# Fitting a nanobody to the helical face of a monooxygenase

A helical surface that mixes charged and small nonpolar side chains poses an awkward chemical problem: a binder has to cover the greasy parts without stranding the charges away from water. The site on this antibiotic biosynthesis monooxygenase from Campylobacterales was of that kind, with isoleucine, threonine and alanines lying among lysine, arginine, aspartates and histidines.

Target sequence: MEITKKVVFIAKDDCVQELKDLLITMVAASRAEAGCSLYNIYQLTEKPTEFTVLETWENADFLKAHGQSDHYNHYKANFEQYTADKYKDDMTILA

Starting nanobody: DVQLVESGGGLVQPGGSLRLSCAASESIAGIELLAWYRQGPGEQRELVAVITLSDVKYYADSVKGRFTISRDNAKNMVYLLMSNLRPEDTAVYYCNRDGEPPWGQGTQVTVSS

The predicted pose of the binder on its target:
């Protein structure tokens, strides 16, 4: 069953660029993974401290493999120092 | 679409060095993400290195410490300097901006004694 997630990151005020760079490095590696059908990152135009990741995985096994990848581990080891808040939602693609 | 054309591949001995070049058809000065990928025989394409517009770099663990990605925005070029090459680095290497089609023809690197 296909899985779509929205993950929102709120950067600490003085870490916007660092978080931006960290998150955008995930795009190239994640899109290369088997089972990744969508991996996009957005920065809110009027709130540059806020980033949204939209990602879709063909099934739960591919999402699990993503969570075990070297690029995910790199992100996981580094994002907290730049991030004031983070939350996520599961979503259904409608169109 | 920006076209990215890879060059600089070849046959090298283990322990050797090679610099790959990626020429862009348009300005790269505003491109947030540029990357090198590779695909070995019968393998899935994998990320090698990423460089952001602010010059932050990320490398796959298999090449870290041996490869260096760089960009020259004035010349619209991306480079991959490969050092201490190993047989497992044998692959077609591709330059790409965000892991999405279109892909170039790539440049073959073969590491063999």
């Amino acid at each position: 069953m296909e899985i779509t997630k929205k993950v929102v990151f709120i950067a600490k005020d003085d870490c916007v660029q660092e978080l931006k760079d960290l998150l955008i490095t995930m795009v190239a590696a994640s899109r290369a993974e088997a089972g990744c059908s969508l991996y996009n990152i957005y920065q809110l135009t009027e709130k540059p401290t806020e980033f949204t990741v939209l990602e879709t995985w063909e099934n739960a096994d591919f999402l699990k493999a993503h969570g075990q990848s070297d690029h995910y581990n790199h992100y996981k080891a580094n994002f907290e120092q730049y991030t004031a808040d983070k939350y996520k939602d599961d979503m259904t693609i409608l169109a | 679409d920006v076209q990215l054309v890879e060059s600089g591949g070849g046959l090298v001995q283990p322990g050797g060095s090679l610099r790959l070049s990626c020429a862009a058809s348009e300005s790269i000065a505003g491109i947030e993400l540029l990357a090198w990928y590779r695909q070995g025989p019968g393998e899935q394409r994998e990320l090698v290195a990423v460089i952001t517009l602010s010059d932050v770099k990320y490398y796959a663990d298999s090449v870290k410490g041996r490869f260096t990605i760089s960009r020259d925005n004035a010349k619209n070029m991306v480079y991959l300097l490969m050092s201490n090459l190993r047989p497992e680095d044998t692959a077609v290497y591709y330059c790409n901006r965000d892991g999405e089609p279109p892909w170039g023809q790539g440049t073959q690197v073969t590491v063999s004694s």

All structures and changes in binding described here were computed, and none was measured at the bench. Residues are numbered sequentially along each chain, without an antibody numbering scheme.

In the starting model, the nanobody lay along the target helix from Lys20 to Ala32. CDR1 met target Lys20 and Ile24, CDR2 spanned Asp21, Thr25, His71 and His74, the framework covered the alanines, and CDR3 engaged Arg31. Each mutant was compared with the parent sequence, the best design up to that point, and its swaps were carried forward only if it improved on that parent.

## Asp98Glu and Gly99Ala

Together, these CDR3 swaps were expected to make little difference. Glu98 kept both the salt bridge and the backbone hydrogen bond that aspartate had made with target Arg31. Ala99 rested against that arginine, which glycine had only grazed, and binder Val50 reached target Ala28, but the added contact brought no evident benefit.

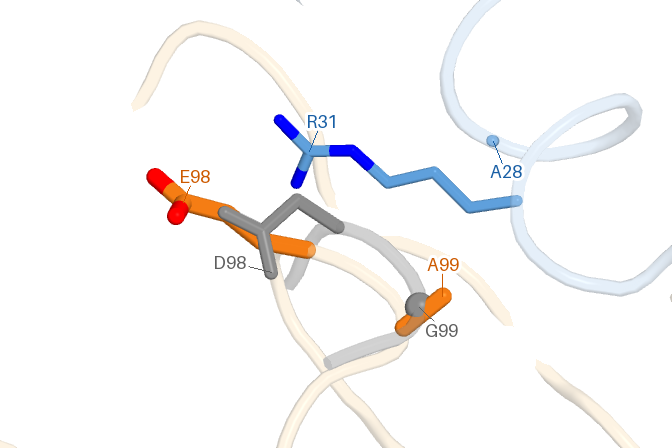
Asp98Glu and Gly99Ala, with old side chains in gray, new ones in orange, and target Ala28 and Arg31 in blue. Dashes in these pictures mark polar contacts in a single prediction; some don't hold up in repeat predictions, and the text doesn't count them.

## Ser54Pro

Ser54Pro in CDR2 was expected to hurt badly. The serine had hydrogen-bonded to target Asp21, whereas the mutant could not be placed reliably on the target. Proline has neither a hydroxyl nor a backbone NH to offer a carboxylate, and it restricts the backbone, so either the missing donor or a distorted loop could have been responsible.

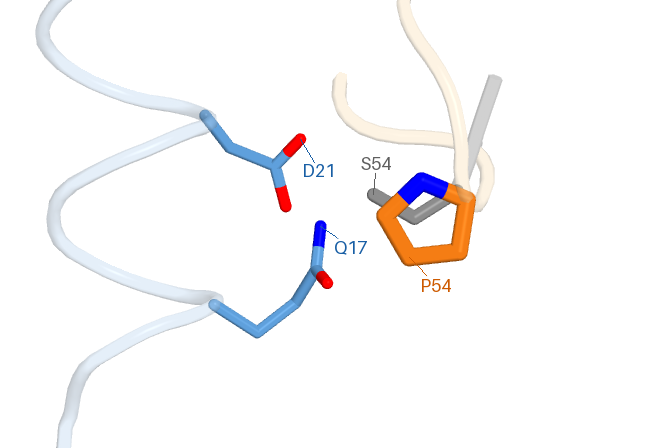
Ser54Pro laid onto the parent's pose, beside target Gln17 and Asp21.

## Leu33Ile and Val50Ser

This pair was expected to help, and the mutant became the parent sequence. In CDR1, Leu33 had touched target Ile24, Val27 and Ala28, while Ile33 touched only Ile24. In CDR2, Val50 had sat against target Thr25, which the smaller, polar serine scarcely reached. Thinner contact did not explain the gain, and neither swap could be credited separately.

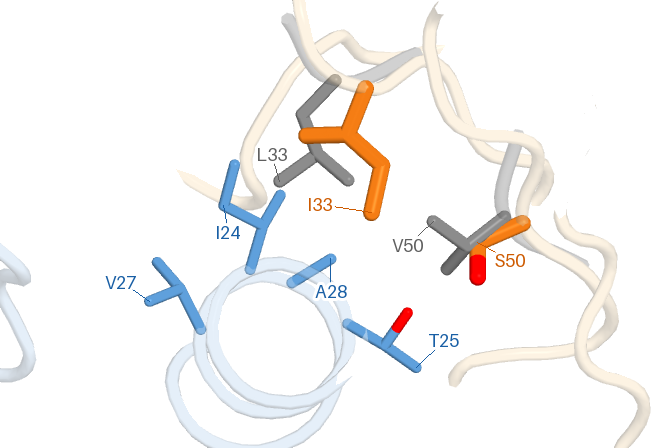
Leu33Ile and Val50Ser opposite target Ile24, Thr25, Val27 and Ala28.

## Tyr58Ile and Asp98Tyr

The combination was expected to hurt severely, and it left no trustworthy pose. Binder Tyr58, in CDR2, had lain against target Thr25, His71 and His74 and hydrogen-bonded to the His71 backbone. Isoleucine offered neither the ring nor the hydroxyl, while tyrosine at 98 put bulk where an acid had paired with target Arg31. Either change might have done the damage.

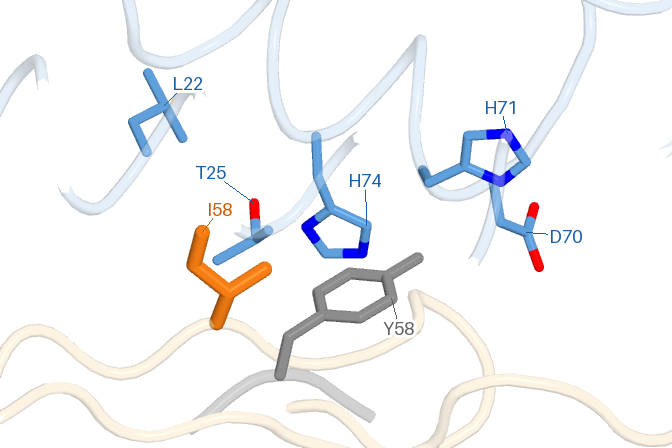
Tyr58Ile among target Leu22, Thr25, Asp70, His71 and His74.

## Glu32Asp

Shortening this CDR1 acid was expected to hurt. Like the glutamate, Asp32 formed a salt bridge with target Lys20 and touched Ile24, although framework Leu47 lost its contact with target Ala28. Holding the same partners with one methylene fewer may have pulled the nanobody a little out of position. Conserving the charge was evidently not enough.

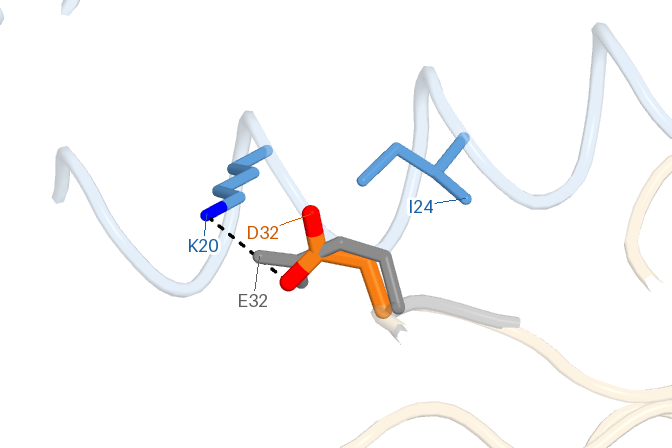
Glu32Asp beside target Lys20 and Ile24.

## Tyr58Leu and Asp98Asn

These swaps were expected to hurt a great deal. Leu58 still reached target Thr25 and His74 but lost both the packing and the hydrogen bond at His71. Asn98 kept the backbone hydrogen bond to target Arg31 without the salt bridge, and binder Leu47 slipped off target Ala28. Leucine thus reproduced only part of the tyrosine's role, though its share of the penalty could not be isolated.

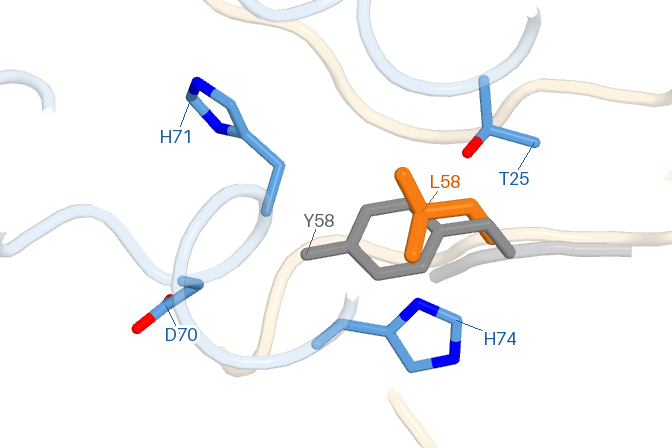
Tyr58Leu facing target Thr25, Asp70, His71 and His74.

## Glu100Leu

Glu100Leu in CDR3 was expected to help, and it joined Ile33 and Ser50 in the parent sequence. Glutamate had both leaned on target Arg31 and formed a salt bridge with it; leucine kept only the packing. An exposed ion pair often earns little once the cost of shedding water is paid, and binder Asp98 already supplied a countercharge. Leucine may have been a better partner for the arginine's hydrocarbon stem.

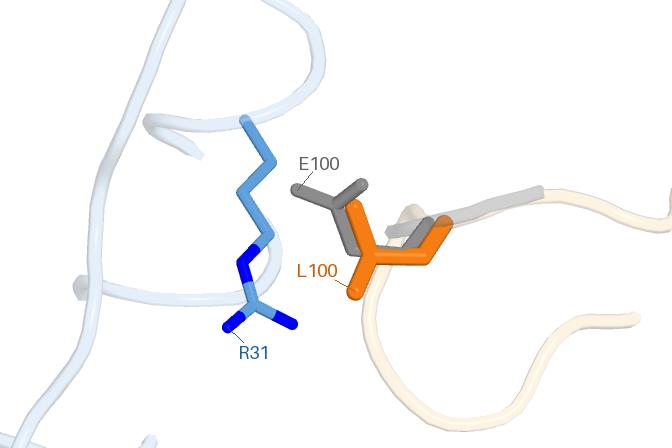
Glu100Leu next to target Arg31.

## Thr52Ile and Asp98Asn

Against the new parent, this mutant was expected to hurt binding sharply. Ile52 in CDR2 spread over target Asp21, Ile24 and Thr25 but gave up threonine's hydrogen bond to Asp21. Asn98 again kept only the backbone bond to target Arg31. Elsewhere, binder Glu32 lost its salt bridge to target Lys20, and binder Tyr58 left Thr25. Covering a carboxylate while removing its donor was a plausible cost, though the swaps were not tested apart.

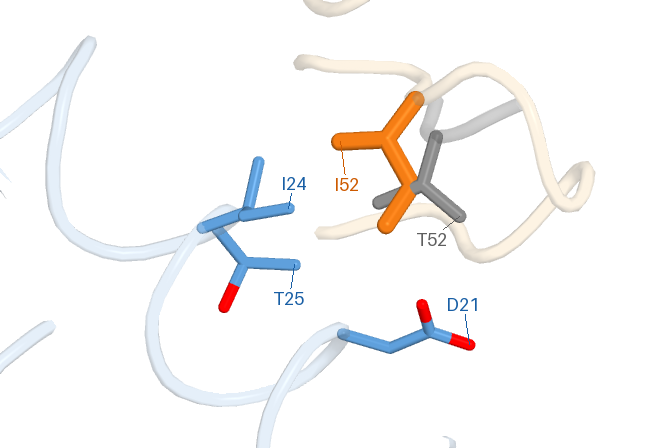
Thr52Ile against target Asp21, Ile24 and Thr25.

## Glu32Leu and Gly99Ala

No real change was expected from this pair, so the parent stood. Leu32 stayed on target Ile24 without the salt bridge to Lys20, and Ala99 settled against target Arg31 and Ala32. Binder Ile33 also picked up target Thr25 and Ala28, and framework Asp61 gained a backbone hydrogen bond to target Asp70. Either the salt bridge was worth little or the new contacts made up for it.

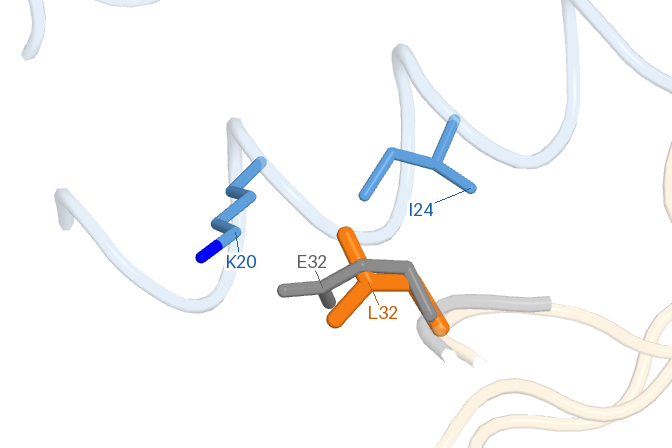
Glu32Leu with target Lys20 and Ile24.

## Asp98Trp

Tryptophan at 98 was expected to hurt greatly. The nanobody adopted a different pose, in which this residue abandoned target Arg31, hydrogen-bonded to the Thr25 backbone and lay against Thr25, Ala29, Asp70, His71 and His74. Much of that patch had belonged to binder Tyr58. The indole probably did not fit the original arrangement, and its extensive contacts belonged to a poorer predicted complex.

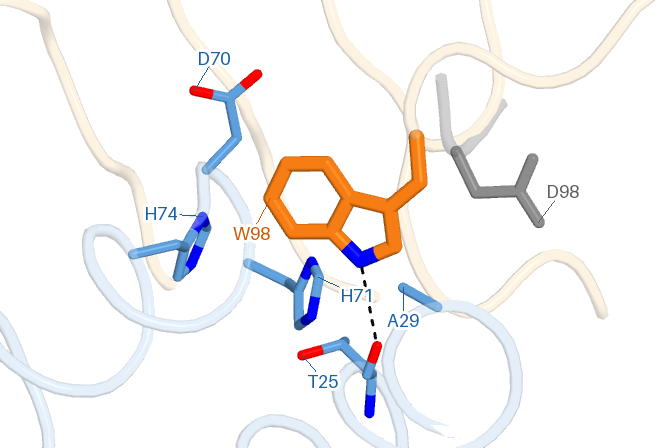
Asp98Trp, with the old binder laid onto the new pose, near target Thr25, Ala29, Asp70, His71 and His74.

## Gly99Asp and Leu100Phe

Changing these CDR3 neighbors together was expected to hurt badly, and no dependable complex emerged. In the parent, Gly99 had skimmed target Arg31 and Leu100 had rested on it. An acid and an aromatic ring can each partner arginine, but here the aspartate may have been repelled by binder Asp98, or the ring may have lacked room.

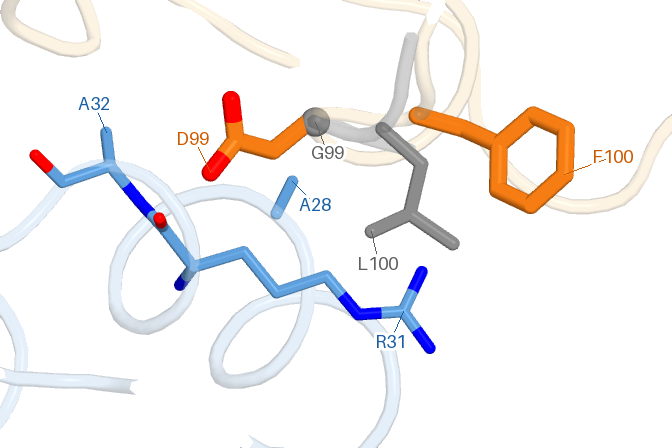
Gly99Asp and Leu100Phe laid onto the parent's pose, by target Ala28, Arg31 and Ala32.

## Glu32Gly and Tyr58Gln

This pair was expected to hurt heavily, leaving the nanobody's placement uncertain. Glycine removed the side chain that had met target Lys20 and Ile24. Glutamine could in principle hydrogen-bond, but it lacked the broad ring that had covered target Thr25 and the histidines. Weakening separate patches at once may have been more than the interface could absorb.

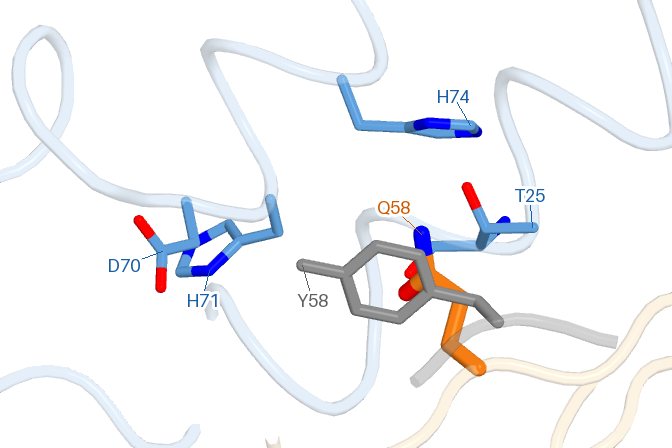
Tyr58Gln near target Thr25, Asp70, His71 and His74.

## Thr52Arg

On its own, Thr52Arg was expected to hurt severely. Threonine had sat close against target Asp21 and hydrogen-bonded to it, whereas the arginine mutant found no convincing pose. Although the new charge complemented the aspartate, the side chain was probably too long for the space. Like the isoleucine mutant, this one suggested a preference for a compact donor at 52.

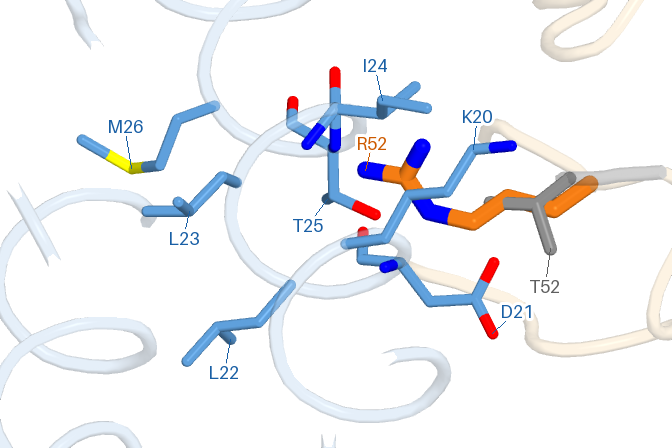
Thr52Arg laid onto the parent's pose, along the target stretch from Lys20 to Met26.

## Asp98Gly

Removing the side chain at 98 was expected to be about neutral, and the parent kept its aspartate. Glycine lost the salt bridge to target Arg31 but preserved the backbone hydrogen bond, while binder Ile33 gained contact with target Ala28. The charge therefore looked dispensable. That shifted suspicion in the earlier Asp98Asn mutants toward the swaps at 58 and 52, without clearing asparagine itself.

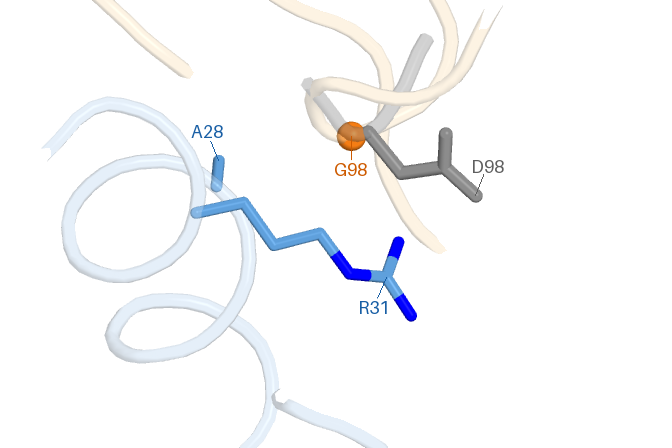
Asp98Gly beside target Ala28 and Arg31.

## Tyr58Asp

This single swap was expected to hurt a great deal. Where tyrosine had engaged target Thr25, His71 and His74, aspartate made no consistent contact, and framework Gln44 also lost touch with target Ala34. The short acid presumably could not span the gap, and nearby target Asp70 may have repelled it. Here the penalty could be assigned to position 58 alone.

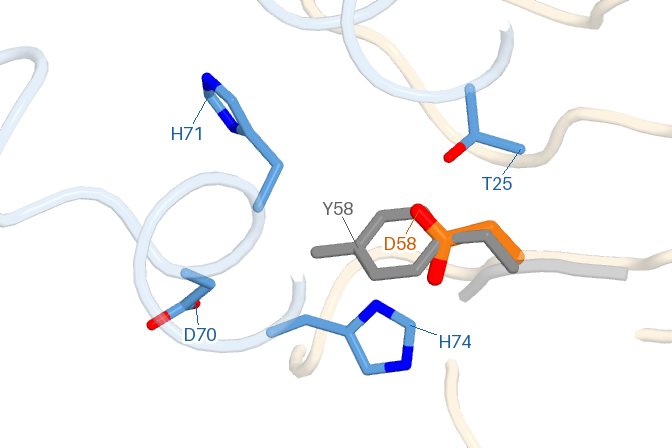
Tyr58Asp opposite target Thr25, Asp70, His71 and His74.

## Val56Asn and Tyr58Thr

Together these CDR2 swaps were expected to hurt greatly, with no reliable pose to inspect. Val56 had rested against target Asp21, and asparagine made that position polar. Threonine retained a hydroxyl at 58, but probably on too short a stalk to reach the backbone of target His71. The result matched the other replacements of Tyr58, leaving the effect of Asn56 unknown.

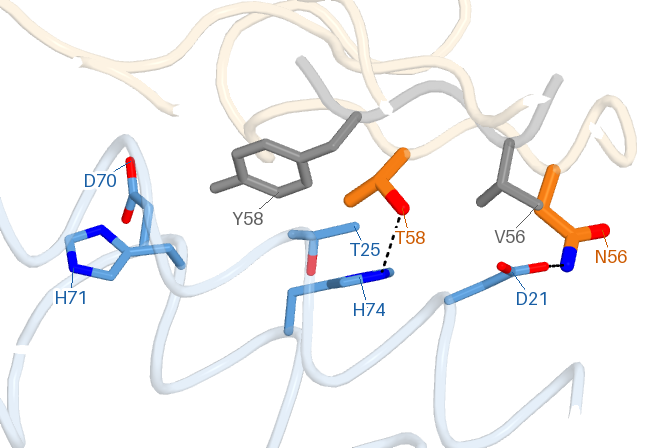
Val56Asn and Tyr58Thr with target Asp21, Thr25, Asp70, His71 and His74.

## Glu32Asn and Ser54Lys

The pair was expected to hurt badly, and the binding geometry was left unresolved. Asparagine removed the charge that had paired with target Lys20, while lysine replaced the small serine bonded to target Asp21. A long cation may have crowded that spot or been repelled by Lys20, though the contribution of each swap was unclear.

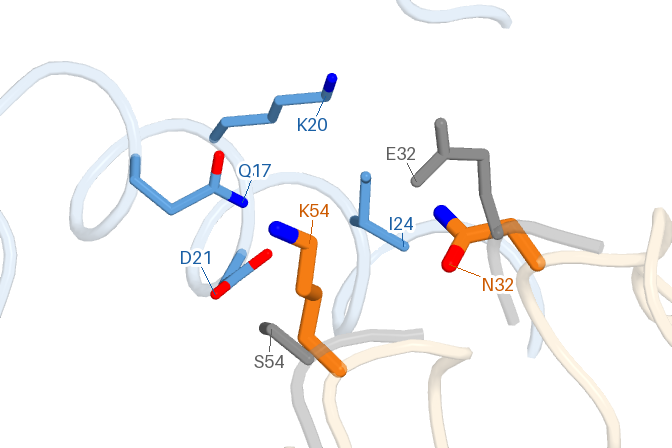
Glu32Asn and Ser54Lys near target Gln17, Lys20, Asp21 and Ile24.

## Asp98Gly and Gly99Tyr

These CDR3 swaps were expected to help, and both were kept. Gly98 held the backbone hydrogen bond to target Arg31 without the salt bridge, and Tyr99 lay across Arg31 and Ala32, where glycine had hardly made contact. Framework Tyr37 lost its packing against target Ala28. Since Asp98Gly alone had been neutral, the tyrosine was the likely source of the gain, perhaps by covering the arginine with its ring, although it may have needed the room or flexibility of the adjacent glycine.

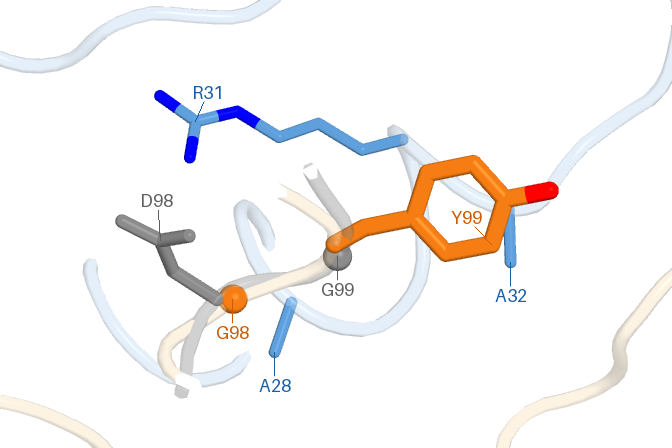
Asp98Gly and Gly99Tyr against target Ala28, Arg31 and Ala32.

## The resulting nanobody

That last mutant was the best design overall. It carried Leu33Ile, Val50Ser, Asp98Gly, Gly99Tyr and Glu100Leu, which together were expected to help greatly relative to the start, and its interface was modelled with confidence.

Final sequence: DVQLVESGGGLVQPGGSLRLSCAASESIAGIEILAWYRQGPGEQRELVASITLSDVKYYADSVKGRFTISRDNAKNMVYLLMSNLRPEDTAVYYCNRGYLPPWGQGTQVTVSS

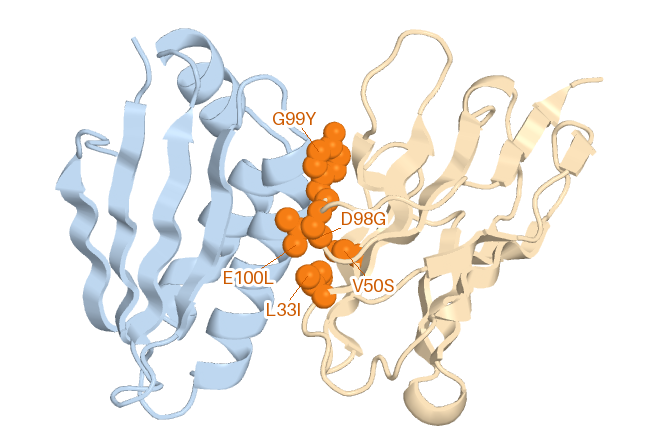
The final complex, with the target in pale blue, the nanobody in pale orange and the side chains that differ from the start as orange spheres.

## What this target asked of a binder

The predictions favored keeping the CDR2 anchors. Tyrosine at binder position 58 supplied a ring for target Thr25, His71 and His74 along with a hydrogen bond to the His71 backbone, and every mutant lacking it fared far worse. Small hydroxyl side chains at 52 and 54 suited target Asp21. Framework Tyr37 and Leu47 covered the target's alanines but were never varied.

Around target Arg31, the predictions favored packing over added negative charge: a backbone hydrogen bond from 98, for which glycine sufficed, followed by tyrosine at 99 and leucine at 100. Near target Ile24, glutamate served better than aspartate at binder position 32, and leucine was tolerated there alongside Ala99. Binder Ile33 and Ser50 were favored as a pair.

The changes to avoid, by the same predictions, were replacing Tyr58, putting proline at 54 or arginine at 52, and placing a large aromatic at 98. Isoleucine at 52, lysine at 54, and Asp99 with Phe100 were also suspect, though seen only in double mutants. On this surface, neither an opposite charge nor extra contact was enough by itself to improve predicted binding.